The target was an immunity 53 family protein from Paenibacillus.

Target sequence: MLSLQNNVSKKEVDTLDTLKWLQTWYEQNCNGDWEHSNGVKIETVDNPGWYVEINLVETKLEYKCFDLKEIEKDEQNWYYCKVEDGVFHGAGGAGNLEEILICFKQWATEE

Starting nanobody, numbered sequentially along the chain: QVQLVESGGGLVQAGGSLRLSCAASGRTLSRYFIGWFRQAQGKEREFVATISWSDGTTYYTNSVKGRFTISRDDATNTVYLQMNSLKPEDTAIYYCAAAHTAIEPLLGKVKAYDYWGQGTQVTVSS

Predicted complex (target, then binder):
Amino acid sequence: MLSLQNNVSKKEVDTLDTLKWLQTWYEQNCNGDWEHSNGVKIETVDNPGWYVEINLVETKLEYKCFDLKEIEKDEQNWYYCKVEDGVFHGAGGAGNLEEILICFKQWATEE
Amino acid sequence: QVQLVESGGGLVQAGGSLRLSCAASGRTLSRYFIGWFRQAQGKEREFVATISWSDGTTYYTNSVKGRFTISRDDATNTVYLQMNSLKPEDTAIYYCAAAHTAIEPLLGKVKAYDYWGQGTQVTVSS
Repeated sequence: MLSLQNNVSKKEVDTLDTLKWLQTWYEQNCNGDWEHSNGVKIETVDNPGWYVEINLVETKLEYKCFDLKEIEKDEQNWYYCKVEDGVFHGAGGAGNLEEILICFKQWATEE
Repeated sequence: QVQLVESGGGLVQAGGSLRLSCAASGRTLSRYFIGWFRQAQGKEREFVATISWSDGTTYYTNSVKGRFTISRDDATNTVYLQMNSLKPEDTAIYYCAAAHTAIEPLLGKVKAYDYWGQGTQVTVSS
């Protein structure tokens, strides 16, 4: 119904979609057991910025290949994403949380 | 986005010294550990030492502690590995490598390092 907002940029729409997608992804992996040892961690770090950790063990993503993604626009505007040992790791500048989450969603949903 | 070029390798007699250099270029080096791995013929690449660009924190593998010293020079964006009391078992290709600080717990592992130099040969003769 609200898909026709002329003033909303594609990035803003993608971000809203990404957060709801992440919530659904998390909910779909909850089975009474997985969520006790796994999940999503989003936290601030004092350099300043964000760290995102998403456990992939026993999900459909556990063995999916991830090509390193590292974007550096400037000292304050950057992000880094890597999958290692069944964990998605994201880091970024203080304004780059959404890019990290979009990176995860895009990777998780590509064929 | 990080480029690394090693130099300083060569032939040296046992008990001698060499200093390896790794010239680093790229944006925001302060987000990286830069360090050294080595690979002897027929063996896997193994961790030697690494240093944090931002605060100077260092890590060494046990076999080189007391003999090797890693350092950095902010003015030239260069990491050095001073190797003293060299032994024939130190013979290897030495690689400079960079790892993002986001994965610090994995710094002794090859997989943690996303950027690599071409390597420089160190040969220690008896």

All structures and changes in binding described here were computed predictions, not laboratory measurements.

The first round put aspartate in place of Lys111 in the nanobody's CDR3, and this was computed to be favorable. The starting design could not be placed on the target with confidence, whereas the variant settled with the backbone of Asp111 hydrogen-bonded to the target's Lys82. Removing a positive charge near that lysine may have helped. However, the new carboxylate lay close to the target's Glu84, so charge alone did not fully account for the gain. The Asp111 design became the baseline.

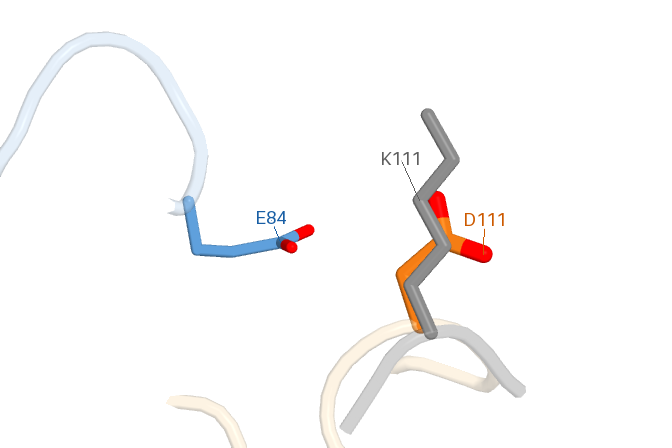
Aspartate in place of Lys111 near the target's Glu84, with the old side chain in gray, the new one in orange and the target in blue. Dashes in these pictures mark polar contacts in a single prediction; the text counts only contacts that most of the models share.

Next came asparagine in place of Tyr32 in CDR1, together with valine in place of His100 in CDR3. The pair was computed to be strongly unfavorable. In the baseline, Tyr32 hydrogen-bonded to the target's Glu70, and His100 rested against its Trp78 and Tyr80; the variant had no reliable binding geometry. The smaller side chains probably could not reach as far as the rings they replaced, although neither could be blamed separately.

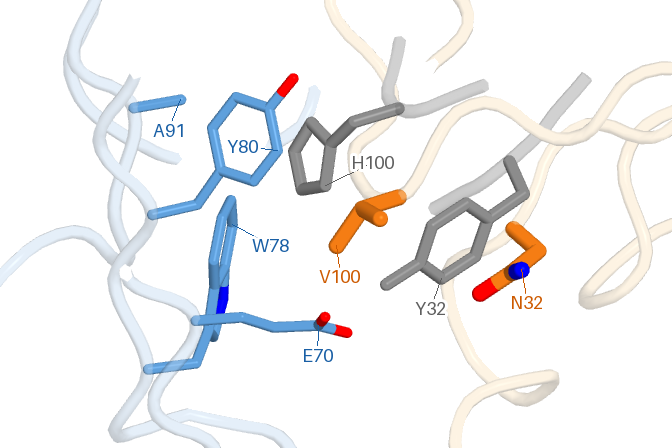
Asparagine in place of Tyr32 and valine in place of His100, with the target's Glu70, Trp78, Tyr80 and Ala91.

Tyrosine in place of Arg31, in CDR1, was computed to be highly unfavorable in the third round. The arginine had formed a salt bridge with the target's Glu72, donated a hydrogen bond to the backbone of its Glu75 and leaned on its Trp78. With tyrosine, no convincing complex emerged. An aromatic ring might suit the tryptophan, but this acidic stretch seemed to call for arginine's positive charge and reach.

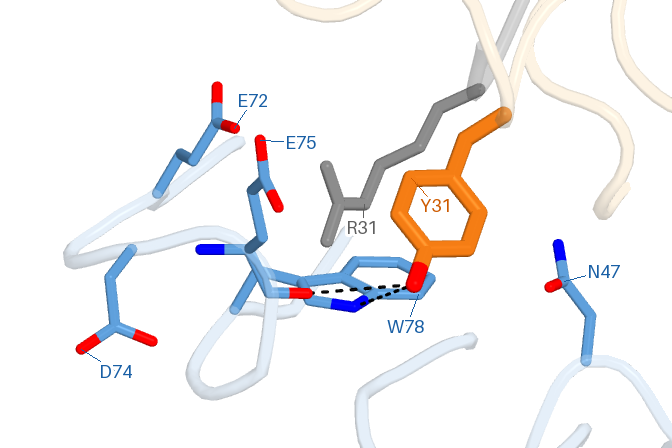
Tyrosine in place of Arg31, beside the target's Glu72, Asp74, Glu75 and Trp78.

The fourth round combined tryptophan in place of Tyr32 in CDR1 with leucine in place of Ile103 in CDR3, and the result was computed to be favorable. Trp32 lay against the target's Glu70, where tyrosine had made a hydrogen bond. Leu103 kept isoleucine's contact with the target's His89 and also reached its Lys82. Elsewhere, the nanobody's Ala102 met the target's Tyr51, while the nanobody's Tyr115 lost its packing against Glu70. A closer fit to the target's strands was a plausible reason, though this round did not separate the substitutions. Both entered the baseline.

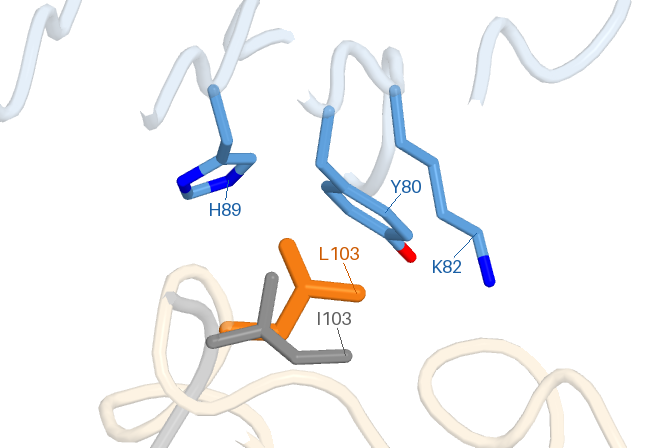
Leucine in place of Ile103, with the target's Tyr80, Lys82 and His89.

In CDR2, arginine in place of Ser52 was computed to be essentially neutral. Neither side chain made a lasting contact with the target, so the added charge apparently had no partner. The contact between the nanobody's Ala102 and the target's Tyr51 disappeared at no evident cost, and the baseline kept its serine.

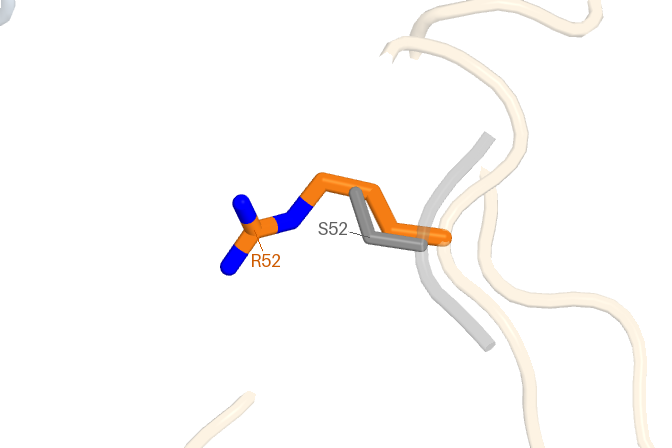
Arginine in place of Ser52, with no target residue near enough to be drawn.

Round six placed glutamine in place of Ala112 in CDR3, a substitution computed to be unfavorable. Alanine had only grazed the target's Lys82, whereas Gln112 made a backbone hydrogen bond to it and also hydrogen-bonded to the target's Glu84. The nanobody's Tyr115 picked up the target's Leu68 as well. Against that, its Ala102 left the target's Tyr51 and Tyr80, its Leu106 left Glu84, and its Asp111 approached the like charge of the target's Asp85. Accommodating the longer side chain seemed to cost the loop more than the new bonds returned.

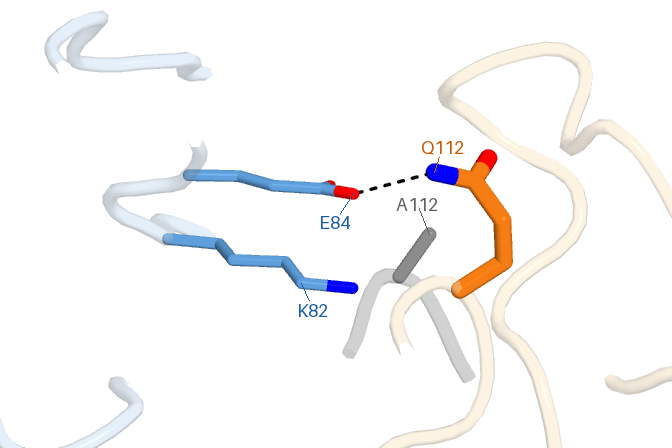
Glutamine in place of Ala112, next to the target's Lys82 and Glu84.

Methionine in place of Arg31 in CDR1 was then paired with glutamate in place of Asp111 in CDR3. Together they were computed to be strongly unfavorable, leaving the nanobody without a well-defined position. Methionine could not reproduce arginine's salt bridge to the target's Glu72, and the longer acid at 111 may have pushed closer to the target's Glu84. Either could have been responsible, although the earlier tyrosine variant made the loss of arginine a likely contributor.

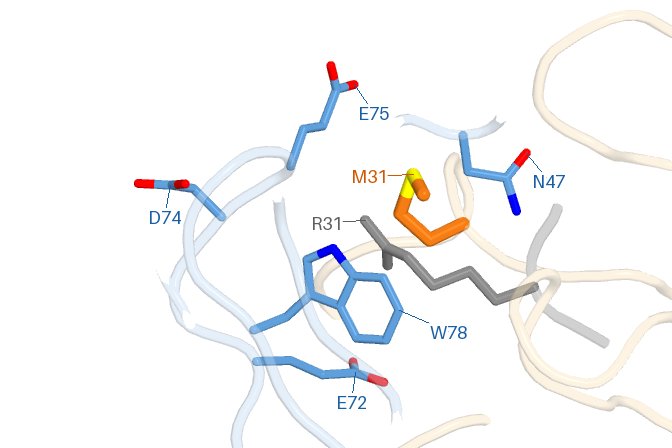
Methionine in place of Arg31, with the target's Glu72, Asp74, Glu75 and Trp78.

The eighth round, with histidine in place of Arg27 in CDR1 and asparagine in place of Leu103 in CDR3, was computed to be unfavorable. Arg27 had formed salt bridges with the target's Glu70 and Glu72, while histidine merely brushed Glu70. Asn103 hydrogen-bonded to the target's Tyr80 but gave up leucine's packing against its Lys82 and His89. Although the nanobody's Gln1 and Arg31 added contacts with those glutamates, CDR3 lost interactions with the target's Tyr51, Glu84 and Asp85. Lost charge pairing, lost nonpolar packing or both could have explained the decline.

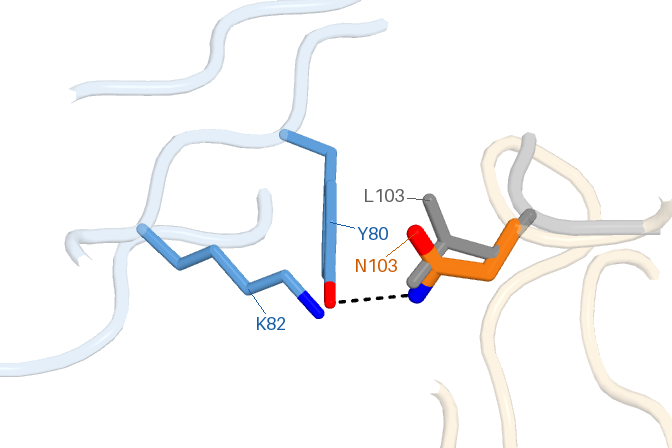
Asparagine in place of Leu103 near the target's Tyr80 and Lys82, with the old nanobody superimposed on the new pose.

With histidine in place of Leu106 in CDR3, the computed effect was neutral. Leucine had lain against the target's Glu84 and Asp85; histidine stayed against Glu84 and hydrogen-bonded to it. The nanobody's Asp111 was no longer close to that glutamate, but its Ala102 lost touch with the target's Tyr51. These changes may have roughly cancelled, and Leu106 was retained.

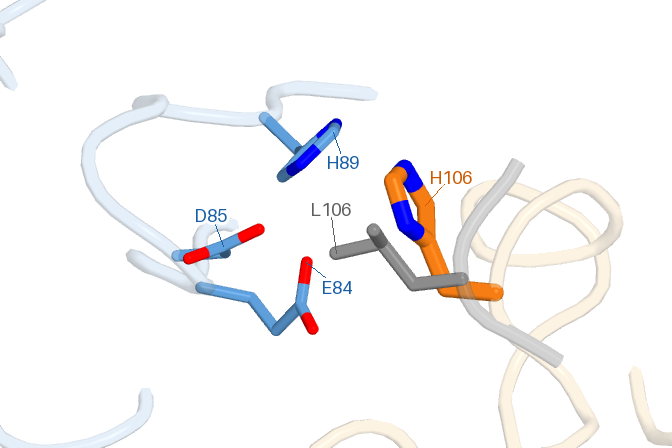
Histidine in place of Leu106, with the target's Glu84, Asp85 and His89.

Round ten introduced alanine in place of Arg31 in CDR1 and asparagine in place of Asp111 in CDR3, which was computed to be markedly unfavorable. No dependable arrangement of the complex was found. In principle, asparagine could have preserved the backbone hydrogen bond to the target's Lys82 while easing repulsion from its Glu84. Alanine, however, had nothing to replace arginine's hold on the target's Glu72 and Trp78. That made position 31 the likelier cause and left the effect of asparagine unresolved.

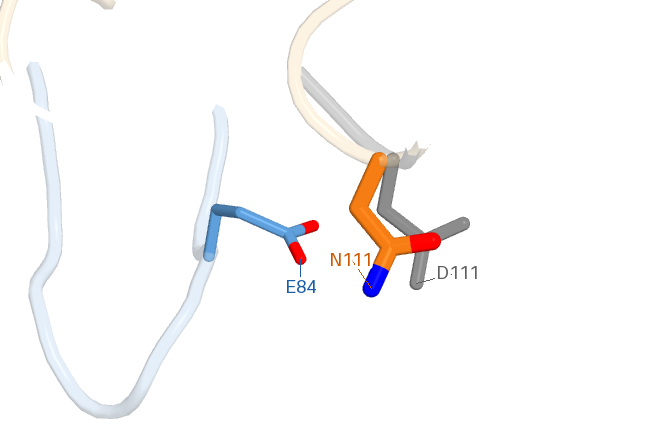
Asparagine in place of Asp111 near the target's Glu84, with the variant superimposed on the earlier design's pose.

Within CDR3, leucine in place of His100 and asparagine in place of Lys109 were jointly computed to be very unfavorable. His100 had sat against the target's Trp78 and Tyr80, and Lys109 had formed a salt bridge with its Asp85. The variant could not be positioned with any certainty. Leucine lacks a flat ring to lay against those aromatics, and asparagine lacks the charge for the bridge, so either loss may have mattered.

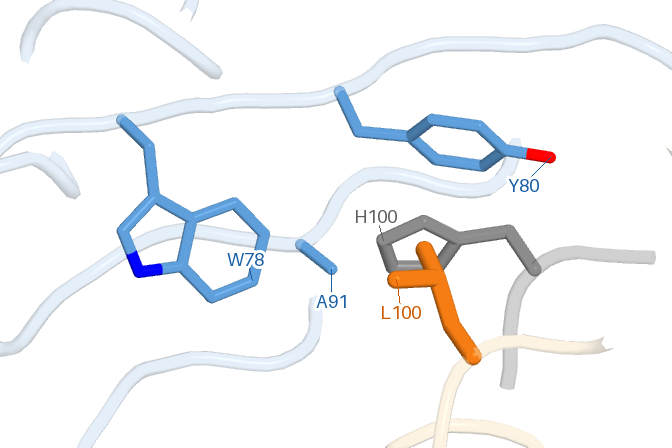
Leucine in place of His100, beside the target's Trp78, Tyr80 and Ala91.

The twelfth round put lysine in place of Pro105 in CDR3 and was computed to be favorable. Proline had made no persistent contact, but lysine reached the target's Glu53 and formed a salt bridge. That attraction apparently outweighed the nearby positive charge of the target's Lys41, and releasing proline's backbone constraint may also have helped. Lys105 was carried forward in the baseline.

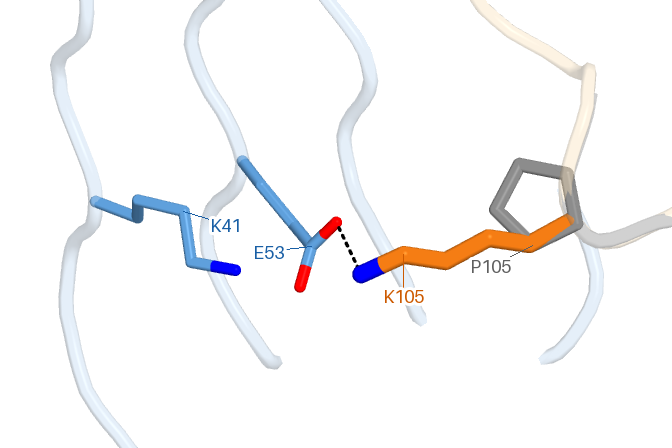
Lysine in place of Pro105, with the target's Lys41 and Glu53.

Serine in place of Asp55, in CDR2, was computed to make little difference. Neither residue engaged the target consistently, which probably explained the indifference. In CDR3, Lys109 gained packing against the target's Asp85, while Leu103 lost a contact it had by then made with the target's Glu84. The baseline was unchanged.

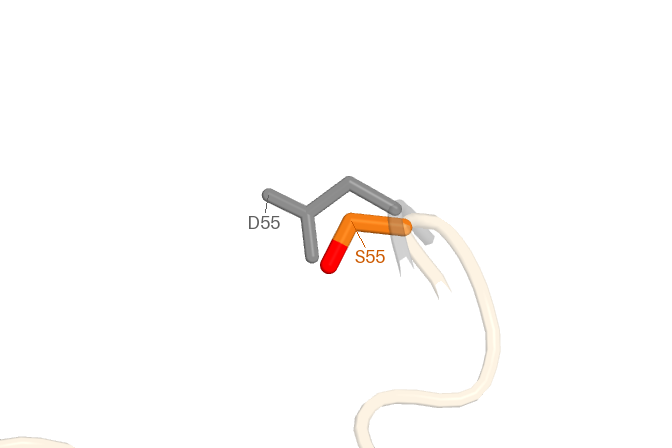
Serine in place of Asp55, with no target residue close enough to show.

Round fourteen stayed in CDR2, with serine in place of Thr57, and was computed to be neutral. The substitution removed only a methyl group, at a position that had no stable contact with the target before or after. It was not adopted.

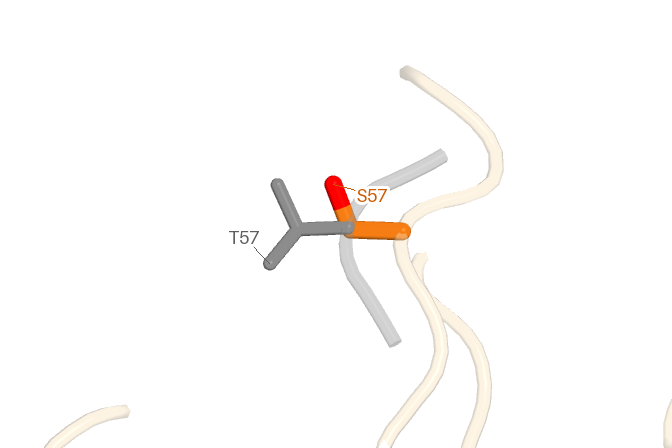
Serine in place of Thr57, with no target residue within drawing range.

Tyrosine in place of Leu103 in CDR3 was computed to be strongly unfavorable. In this baseline, leucine nestled among the target's Tyr80, Lys82, Glu84 and His89, and with tyrosine there was no credible placement of the nanobody. The long, rigid phenol was probably too large for the space between those side chains.

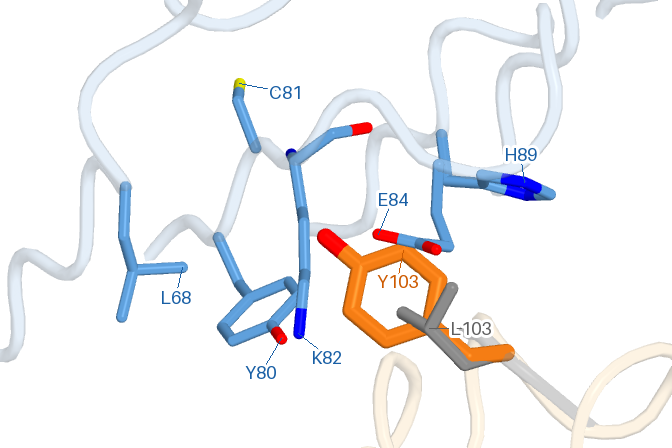
Tyrosine in place of Leu103 among the target's Tyr80, Lys82, Glu84 and His89, with the variant superimposed on the earlier design's pose.

The sixteenth round put isoleucine in place of Leu103, restoring the starting residue, and this was computed to be highly unfavorable. Isoleucine touched only the target's His89, giving up its Tyr80, Lys82 and Glu84. Over in CDR1, Thr28 lost its hydrogen bond to the target's Glu72 and Arg31 lost its bond to the target's Glu75 backbone, although Arg27 gained a salt bridge to Glu72. Because the two isomers differ in where they branch, shape was the likely explanation. This isolated change supported a role for leucine in the fourth round's gain, while the contribution of Trp32 remained unknown.

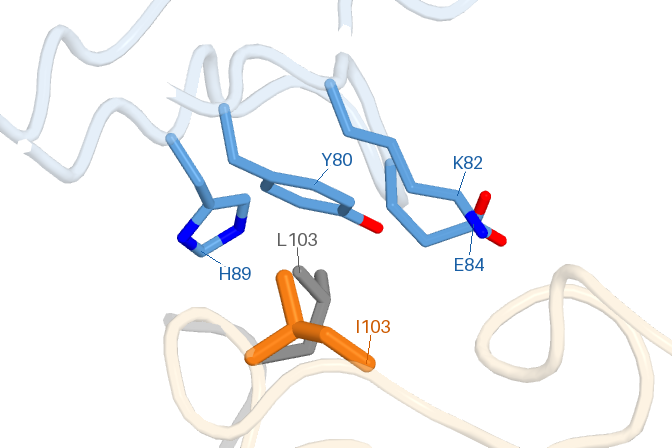
Isoleucine in place of Leu103, with the target's Tyr80, Lys82, Glu84 and His89.

Aspartate in place of Lys109 and leucine in place of Tyr113, both in CDR3, were computed to be unfavorable as a pair. The salt bridge from Lys109 to the target's Asp85 gave way to a carboxylate close to both its Glu84 and Asp85. Residue 113 only skimmed the target's Lys82 in either form. The nanobody's Trp32 gained contact with the target's Tyr80, while Leu103 in CDR3 drew away from Glu84. The charge reversal was the more obvious suspect, though it was not tested alone, and neither substitution was kept.

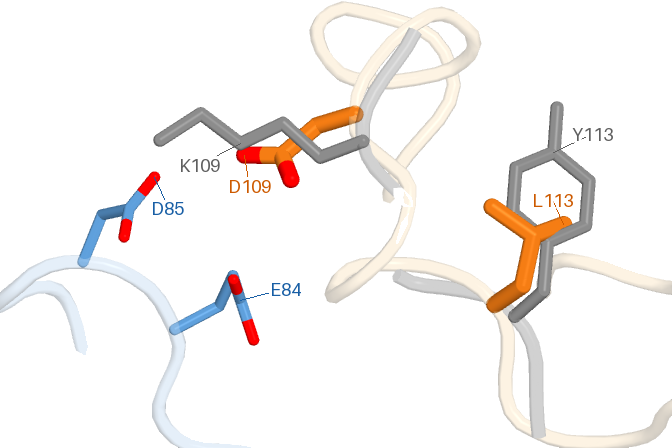
Aspartate in place of Lys109 and leucine in place of Tyr113, with the target's Glu84 and Asp85.

The best design was therefore the baseline from round twelve, carrying Trp32, Leu103, Lys105 and Asp111. It was computed to be far more favorable than the starting nanobody, with an interface predicted at moderate confidence.

Final sequence: QVQLVESGGGLVQAGGSLRLSCAASGRTLSRWFIGWFRQAQGKEREFVATISWSDGTTYYTNSVKGRFTISRDDATNTVYLQMNSLKPEDTAIYYCAAAHTALEKLLGKVDAYDYWGQGTQVTVSS

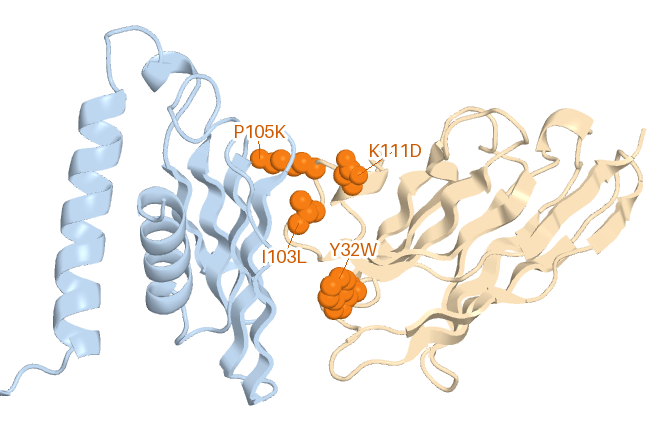
The whole final complex, with the target in pale blue, the nanobody in pale orange and the side chains that differ from the start as orange spheres.

Taken together, the predictions favored a nanobody that used CDR1 and CDR3 to cover the aromatic residues on the target's strands and to pair with the surrounding charges. In CDR1, that meant arginine at 31, facing the target's Glu72 and Trp78, supported by Arg27, Thr28 and an aromatic residue at 32. In CDR3, it meant keeping His100 against the target's Trp78 and Tyr80, and specifically leucine at 103. Lysines at 105 and 109 met the target's Glu53 and Asp85, and aspartate was preferred to lysine at 111. The nanobody's Ala102, Asp114 and Tyr115 also lined the modelled interface but were never varied.

The predictions disfavored every design lacking Arg31 or His100, although the histidine was never replaced alone. They also argued against a β-branched or bulky aromatic residue at 103, glutamine at 112 and, less certainly, an acid at 109. Position 106 tolerated either leucine or histidine, and the CDR2 positions that were tried offered no predicted gain.